The surface covered by the binder, on a glutamine-binding periplasmic protein from Clostridia, consisted mainly of one face of a helix and a nearby loop emerging from another helical segment. It mixed charged and polar side chains with aliphatic ones and exposed backbone. The binder was a nanobody, numbered here sequentially along its chain. All structures and effects on binding came from computational prediction, and none from laboratory measurement.

Target sequence: MILFKRINLLIMAIAMGMGLTACTRTHKVTISVDNTTGQEMPAETKKYVIATNVFFAPFEFQNDAGEYVGIDIDLLEAVAQDQGFTYELRHMTFNEVLQSVAEGQVDGALAGISITEERKEFFDYSKPYFEGGIVLGTDASRRDINSYEDLAGKTVAVAVAAGTEAEAFAESIQERYGFEIVIFQEFKDVYTDVLEGNSQAFFEDYPVLGYIISQGLQFKIISDIERKSPYGFIVPKGQNPELLEMFNEGLKNLKKSGKYEEILQTYIHD

Starting nanobody: EVQLVESGGGVVQPGGSLRLSCVASRITEPPKIMAWYRQTPGNQRDWLATILLSGKTRYADSVKGRFTVSRDNAKNTVYLQMNSLRPEDTALYYCRDFLNNYWGQGTLVTVSS

A model of the two together, with the target as the first chain:
Amino acid sequence: MILFKRINLLIMAIAMGMGLTACTRTHKVTISVDNTTGQEMPAETKKYVIATNVFFAPFEFQNDAGEYVGIDIDLLEAVAQDQGFTYELRHMTFNEVLQSVAEGQVDGALAGISITEERKEFFDYSKPYFEGGIVLGTDASRRDINSYEDLAGKTVAVAVAAGTEAEAFAESIQERYGFEIVIFQEFKDVYTDVLEGNSQAFFEDYPVLGYIISQGLQFKIISDIERKSPYGFIVPKGQNPELLEMFNEGLKNLKKSGKYEEILQTYIHD
Amino acid sequence: EVQLVESGGGVVQPGGSLRLSCVASRITEPPKIMAWYRQTPGNQRDWLATILLSGKTRYADSVKGRFTVSRDNAKNTVYLQMNSLRPEDTALYYCRDFLNNYWGQGTLVTVSS
């Protein structure tokens, strides 16, 4: 049985401004032609083709100028600069990302991709570059909910459209902490219900909640990350081990230098 | 497709006031969460204020006490009353339908003597 962890974000569809031009700024071109036919040309630097999602904020999305930005965009560029490789970034649907890598049509992908045992049959993963999972949020103005124990007698909202991890987690602790669960179809109804005071808390994906806080919704995160779901860079199984190694080494260097934390703080607040 | 149009920007002396409007059209229901932002050249858009369908409001610390957001749901309009304006309030001001991620084109506010 294939178990998918769904990452469904409240992502507003934006018309595609092709961000490929921004993603090629580290491109190196080795000139192979001169006017003296037969002269040996310099070796061309390998240019990787890397897939990412069309829209998955805060990992890849378009800013107000139509440029592609996000954690995945900035991280890939910083890794490529640290390791000295060039790449072409291709935006596609998430299913197309996974299929293109599995079929070897692209060299790798960075798209907020959860590391799962089922996917390891088709991909080789980098070390984790982001720790996803579920967090408990509340209205930032509340001071009476600081732990799960404070949920007693409260109402906790969850959205079905975001997948079942938040609902399943809430159900698994409901009896212990004594709260009621209300279920909505979409996250936007969860956010409005909580901000209006009808529900007092909610579960959401950590990167999604961190992003909407950074965008001005007055929530706060009051828990550690539950049901942790690490993200990784992928390559086709058994292929492109050098690209995978460069991603791992680049990530390590960026964490040491503080650049990794700088990238995260651009997109995720608490 | 929803369309947001800001208006009411202009030039004002320090300490002055302006009232911005944001009219939403081509909507099927009133936007549940509306927000105001501002942007100076070379910078990201800064969040200023949020108003819910119920009329509940939130403000950034930089404008709290000087700016007031309100809405008239019958007119599908959100307002930003800006008082005690300072030169650092000079910016392009945007309204946003937060949950649907629609933005207006912006209206320019210049605070200068």

In the starting model, the binder's CDR2 met target Leu195 and Glu196, while CDR1 and CDR3 lay between the target's Lys188–Thr192 stretch and Leu217. Framework residues reached target Asp64 and the Gln215–Gln218 segment. Each variant was built on, and compared with, the best design so far, called the incumbent.

## Variant 1: K32E/L52I/L99R

Binder Lys32 in CDR1 formed a salt bridge with target Asp189 and rested on Thr192. Leu52 in CDR2 lay against target Leu195 and Glu196, and Leu99 in CDR3 against Lys188. The K32E/L52I/L99R variant showed greatly reduced predicted binding, with no reliable pose. Placing an acid beside Asp189 and a base beside Lys188 plausibly caused repulsion, although no single replacement could be blamed.

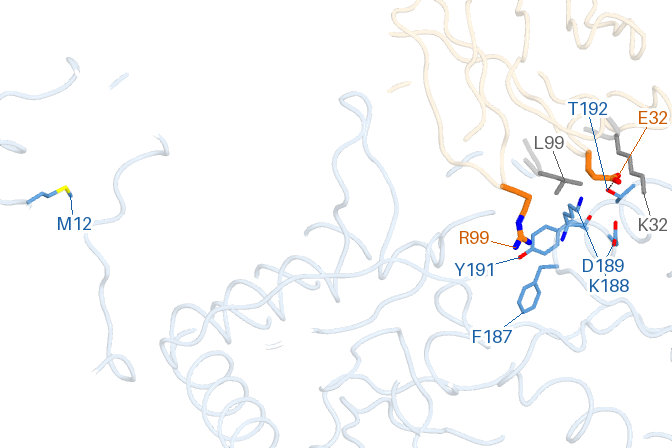
The K32E and L99R sites near target Lys188, Asp189 and Thr192, with old side chains in gray, new ones in orange and target residues in blue. Throughout, dashed lines are the polar contacts of just the one model drawn; the text counts only contacts that most of the models share.

## Variant 2: I33F

Binder Ile33 in CDR1 made a hydrophobic contact with target Leu217. Predicted binding by the I33F variant trailed far behind that of the incumbent. The complex could not be modelled with confidence. Because hydrophobic character was preserved, the likelier problem was shape, with a rigid ring too bulky for the space beside Leu217.

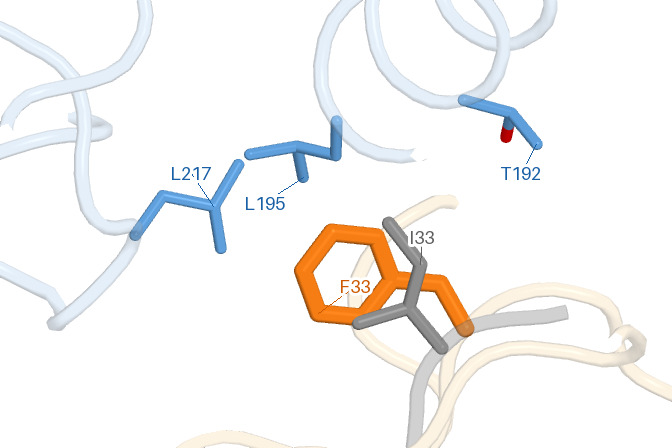
I33F with target Thr192, Leu195 and Leu217.

## Variant 3: I33M/T50Q/L52H

These replacements involved binder Ile33, on target Leu217, and two CDR2 residues: Thr50, which grazed Gly216, and Leu52, on Leu195 and Glu196. Set against the incumbent, the variant's computed affinity came out far behind. No dependable pose emerged. Longer or more polar side chains may have crowded the interface, but their effects could not be separated.

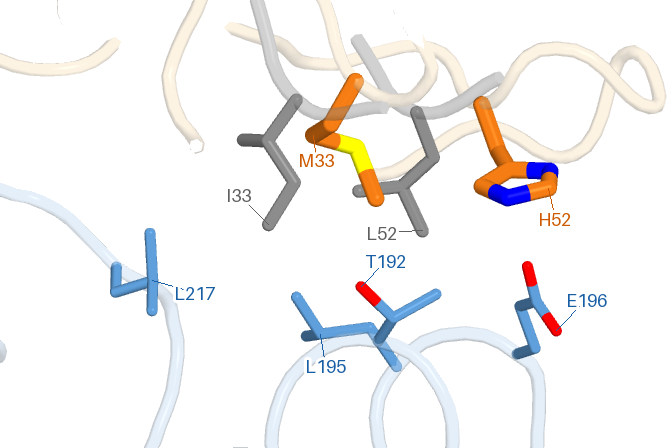
I33M and L52H near target Leu195, Glu196 and Leu217.

## Variant 4: L52H/R96Y/F98L

Binder Leu52 covered target Leu195 and Glu196. In CDR3, Arg96 only brushed target Gln215, whereas Phe98 lay against Gln215 and Leu217. The L52H/R96Y/F98L variant's predicted engagement with the target faded sharply, and its placement was uncertain. Histidine at position 52 was shared with the previous variant, suggesting, without proving, that a polar ring suited the Leu195 surface poorly.

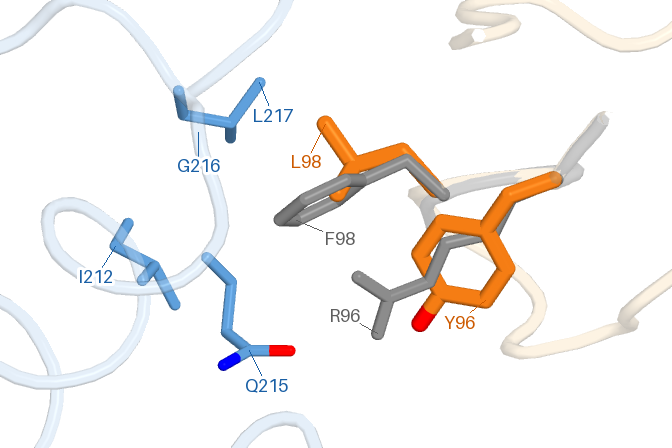
R96Y and F98L, laid onto the earlier design's pose, near target Gln215, Gly216 and Leu217.

## Variant 5: F98V/N100I

Both replacements fell in CDR3, where Phe98 touched target Gln215 and Leu217 and Asn100 scarcely reached Lys188. The variant's predicted affinity was roughly maintained, and the incumbent was kept.

In a shifted pose, Val98 retained Leu217 and Ile100 had no stable partner. Binder Arg58 gained a hydrogen bond to target Gln218, and Arg96 one to the Gln215 backbone. These perhaps offset the loss of binder Ile33's contact with Leu217, Trp47's with Gly216 and Tyr37's hydrogen bond to the Gln215 backbone. An aromatic ring at position 98 appeared dispensable.

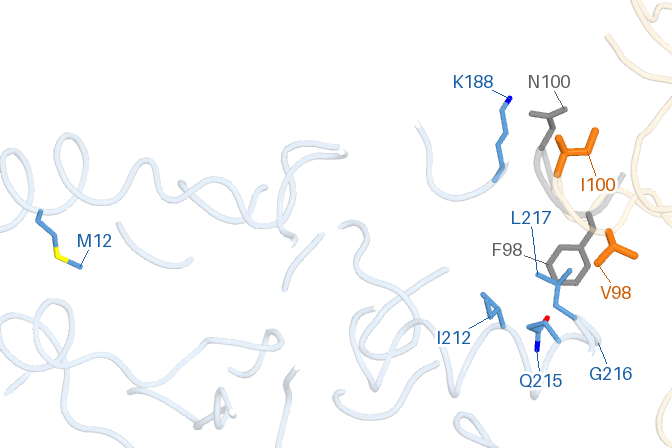
F98V and N100I near target Lys188, Gln215 and Leu217.

## Variant 6: R58F

Binder Arg58 in CDR2 formed a salt bridge with target Asp139 and leaned on Gln218. Versus the incumbent, the R58F variant was predicted to be an about equally good binder, and it was not adopted.

Phe58 lay against target Leu195 and Gln218, while binder Lys56 took over the salt bridge to Asp139. Binder Asn100 and Trp103 gained hydrogen bonds to target Lys188 and Asp64, respectively, but Ser54 and Lys56 each lost one to Glu196. Packing by the ring and a substitute positive charge probably compensated for the arginine.

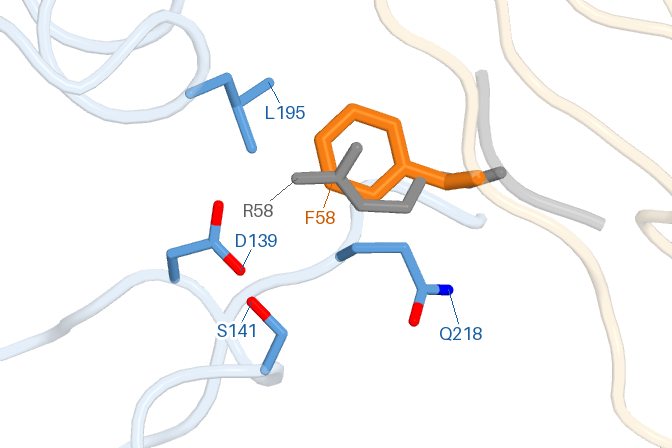
R58F with target Asp139, Leu195 and Gln218.

## Variant 7: S54E/R58K/F98N

Binder Ser54 in CDR2 hydrogen-bonded to target Glu196 through both backbone and side chain. Arg58 paired with target Asp139, and Phe98 covered Gln215 and Leu217. The S54E/R58K/F98N variant showed much weaker binding in the prediction, which settled on no credible pose. Glu54 could have repelled Glu196, and polar Asn98 could have matched Leu217 poorly, but neither was tested alone.

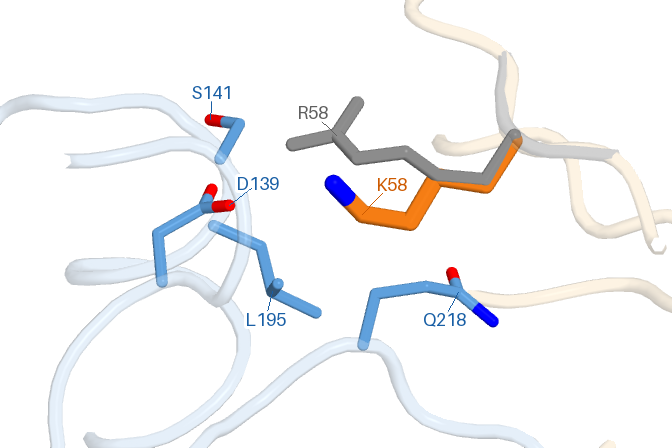
R58K, laid onto the earlier design's pose, near target Asp139 and Gln218.

## Variant 8: T50L/S54N/K56H

All three sites were in CDR2. Thr50 lightly touched target Gly216, Ser54 bonded to Glu196, and Lys56 donated a hydrogen bond to the Glu196 backbone. Modelled binding by this variant fell below that of the incumbent, and no trustworthy pose was obtained. Asparagine and histidine can also donate hydrogen bonds, but may not have reproduced the geometry of a short hydroxyl and a long, flexible amine.

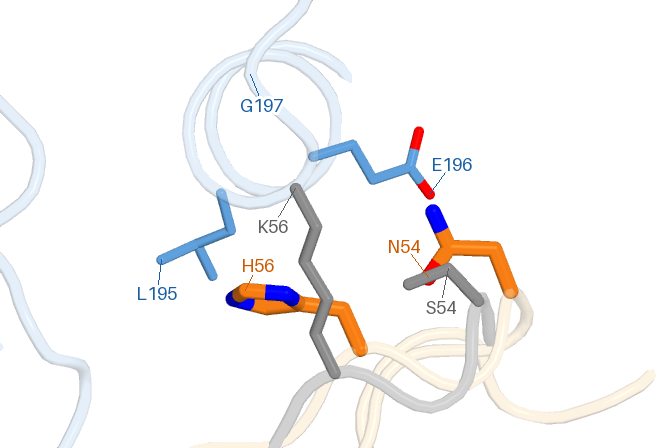
S54N and K56H beside target Leu195, Glu196 and Gly197.

## Variant 9: R96K/N101T

Two CDR3 residues had only marginal contacts, Arg96 with target Gln215 and Asn101 with Ile14. The predicted affinity of the R96K/N101T variant came out far behind the incumbent's, and its binding mode was unresolved. Such faint contacts did not explain the result; an effect on the conformation of CDR3 was one possibility.

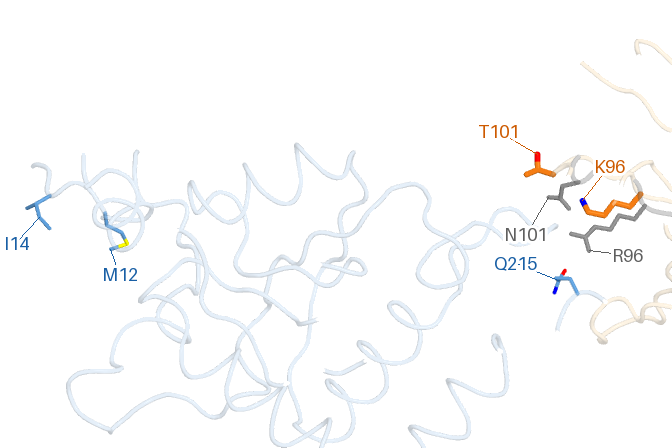
R96K and N101T near target Met12, Ile14 and Gln215.

## Variant 10: L52Y/F98I/N100G

Binder Leu52 rested on target Leu195 and Glu196, Phe98 rested on Gln215 and Leu217, and Asn100 lay at the edge of Lys188. This variant's engagement with the target was predicted to weaken greatly, with no convincing pose. Valine had been tolerated at position 98, so the bulk of Tyr52 or the flexibility of Gly100 seemed likelier causes than Ile98, though none was isolated.

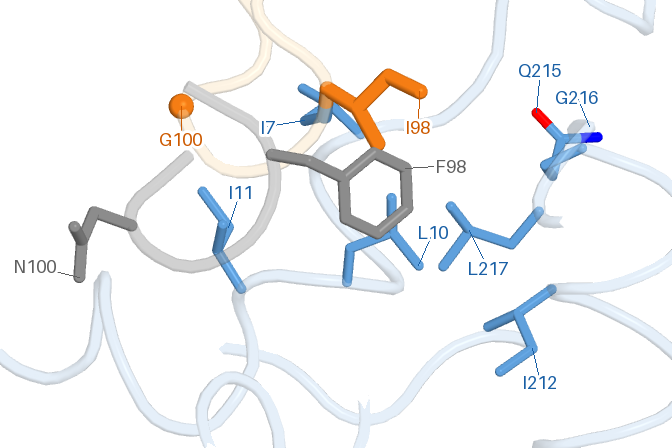
F98I and N100G with target residues including Gln215, Gly216 and Leu217.

## Variant 11: L52T/F98L

The replacements again involved binder Leu52, on target Leu195 and Glu196, and Phe98, on Gln215 and Leu217. The L52T/F98L variant's predicted affinity increased, and it became the incumbent.

The pose shifted, placing Leu98 against target Gly216 and Leu217. Thr52 kept the leucine's contacts and added a hydrogen bond to Glu196. Binder Ile33 moved from Leu217 to Leu195, Thr50 bonded to Gln218, and the Leu53 backbone bonded to Glu196. Binder Tyr37 lost its bond to Gln215, and Arg45 its salt bridge with Asp64. A smaller residue at 98 may have let the binder settle onto the target loop, but this pair alone could not assign the credit.

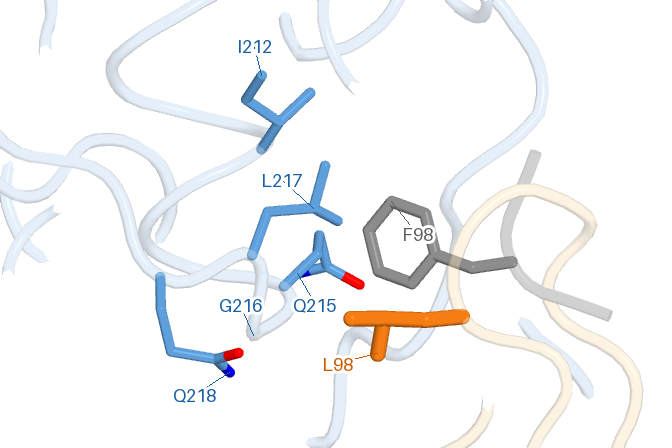
F98L against target Gln215, Gly216 and Leu217.

## Variant 12: T52P/R58H

In the new incumbent, Thr52 touched target Leu195 and bonded to Glu196. Arg58 paired with Asp139, contacted Leu195 and bonded to its backbone. Versus the incumbent, the T52P/R58H variant was predicted to be much the weaker binder, and it could not be placed reliably. Proline may have distorted CDR2, and the shorter, mostly neutral histidine was unlikely to preserve the salt bridge.

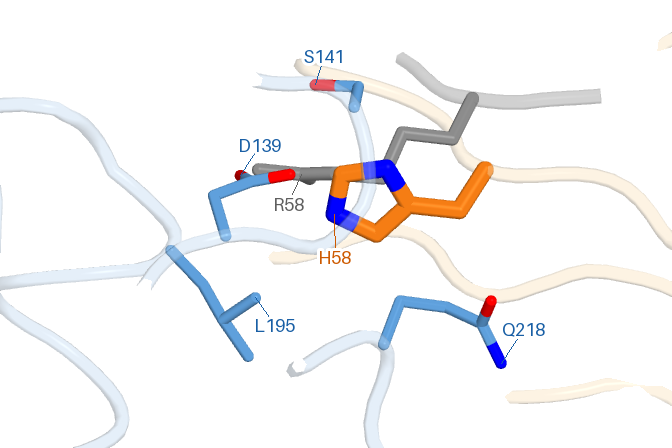
R58H near target Asp139, Leu195 and Gln218.

## Variant 13: T52L

This replacement restored the original residue where binder Thr52 contacted target Leu195 and hydrogen-bonded to Glu196. The T52L variant showed improved predicted binding and was carried forward.

Leu52 lay against both residues without the hydrogen bond. Binder Arg58 exchanged its bond to the Leu195 backbone for one to Gln218, while Ile33 left Leu195 and Thr50 lost its bond to Gln218. Fuller nonpolar coverage apparently outweighed the hydroxyl. The design now differed from the start only by F98L, which established that replacement as favorable in the predictions and pointed to L52H, R96Y or the combination as the difficulty in variant 4.

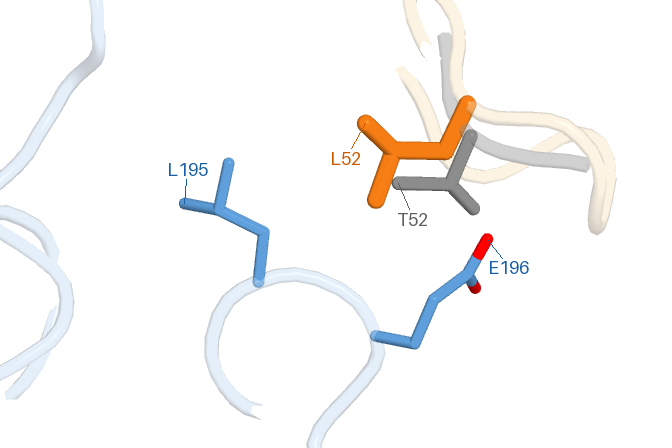
T52L beside target Leu195 and Glu196.

## Variant 14: L99W/N101L

In CDR3, Leu99 now lay on target Lys188 and Tyr191, and Asn101 just reached Asp64. Predicted binding by the L99W/N101L variant trailed that of the incumbent.

Trp99 touched Lys188 and bonded to it through the binder backbone, but no longer engaged Tyr191. Leu101 met target Gln215, and binder Thr50 and Arg96 gained hydrogen bonds to Gln218 and Gln215, respectively. However, the salt bridge from binder Lys32 to Asp189 and the bond from the Leu53 backbone to Glu196 disappeared. The added bulk may have loosened the fit along the helix.

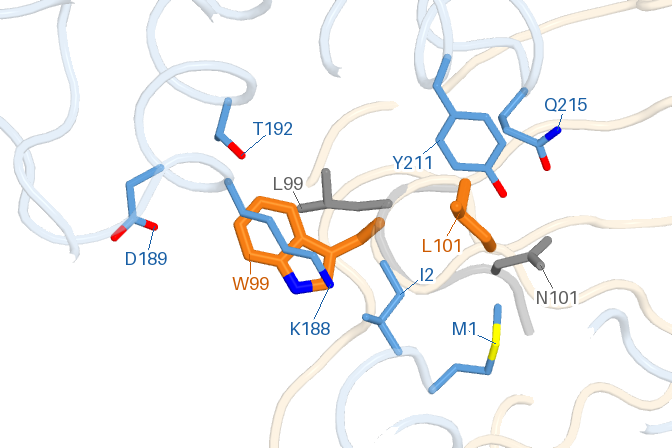
L99W and N101L near target Lys188, Asp189 and Gln215.

## Variant 15: R58N

Binder Arg58 formed a salt bridge with target Asp139 and both touched and hydrogen-bonded to Gln218. Set against the incumbent, the R58N variant's computed affinity came out far behind.

Asn58 hardly reached Gln218, and a new contact between binder Leu99 and target Leu217 did not compensate. Since phenylalanine had been tolerated in the starting design, lost charge was probably not the whole explanation: asparagine offered neither a salt bridge nor a broad packing surface.

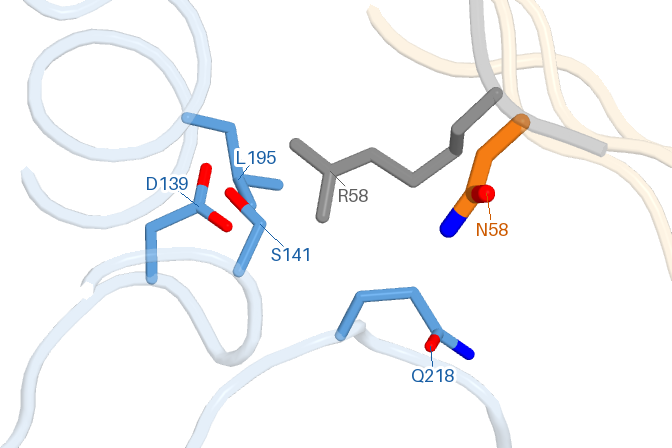
R58N with target Asp139, Leu195 and Gln218.

## Variant 16: L53I/L98M/N101G

Binder Leu53 in CDR2 bonded through its backbone to target Glu196, Leu98 lay on Gly216 and Leu217, and Asn101 skimmed Asp64. The L53I/L98M/N101G variant's predicted engagement with the target intensified, making it the incumbent.

Ile53 only grazed Glu196, Met98 rested on Gly216, and Gly101 had no persistent contact. Binder Arg96 gained a hydrogen bond to target Gln215. A more pliable CDR3 might have helped position it, but the contacts explained the gain only partly, and no replacement was isolated.

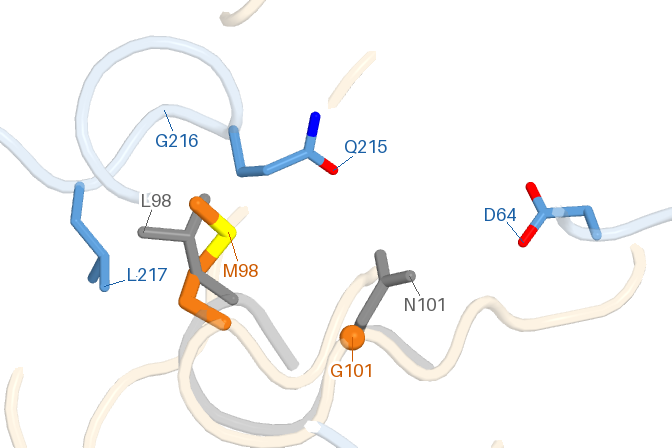
L98M and N101G near target Asp64, Gln215, Gly216 and Leu217.

## The resulting design

Variant 16 was the best overall, with a confidently modelled interface and predicted binding far better than at the start. Its net replacements were L53I/F98M/N101G.

Final nanobody: EVQLVESGGGVVQPGGSLRLSCVASRITEPPKIMAWYRQTPGNQRDWLATILISGKTRYADSVKGRFTVSRDNAKNTVYLQMNSLRPEDTALYYCRDMLNGYWGQGTLVTVSS

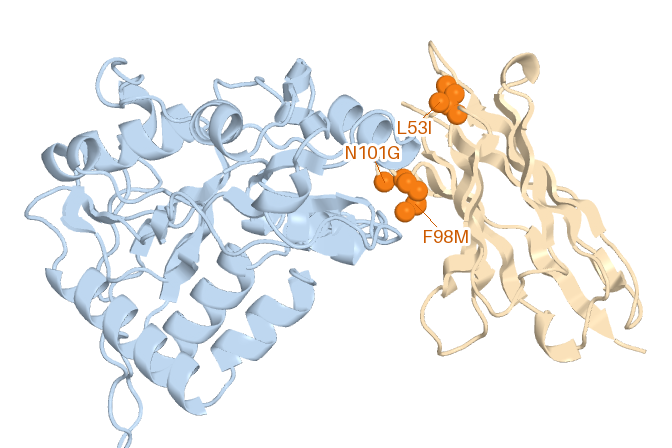
The whole final complex, with the target in pale blue, the binder in pale orange and side chains differing from the start as orange spheres.

## What the target favored

Along the target helix, the predictions favored leucine at binder position 52, over Leu195 and Glu196, with Ser54 bonding to Glu196 and Lys56 to the neighboring backbone. Binder Lys32 rested on Thr192, Leu99 covered Lys188 and Tyr191, and Asn100 bonded to Lys188.

At the target's Gln215–Gln218 segment, they favored a flexible, nonaromatic hydrophobic residue, leucine or methionine, at binder position 98. It was supported by Ile33 on Leu217, Trp47 on Gln218 and Arg96 bonding to Gln215. Position 58 called for a large side chain, with arginine reaching target Asp139 and phenylalanine a tolerated alternative.

The clearest things to avoid, according to the predictions, were phenylalanine at binder position 33 and asparagine at 58, while threonine at 52 was inferior to leucine. Less certainly, because they were tested only in combinations, the predictions disfavored rings at 52, tryptophan at 99, replacements of Arg96, and like charges placed opposite target Lys188, Asp189 or Glu196.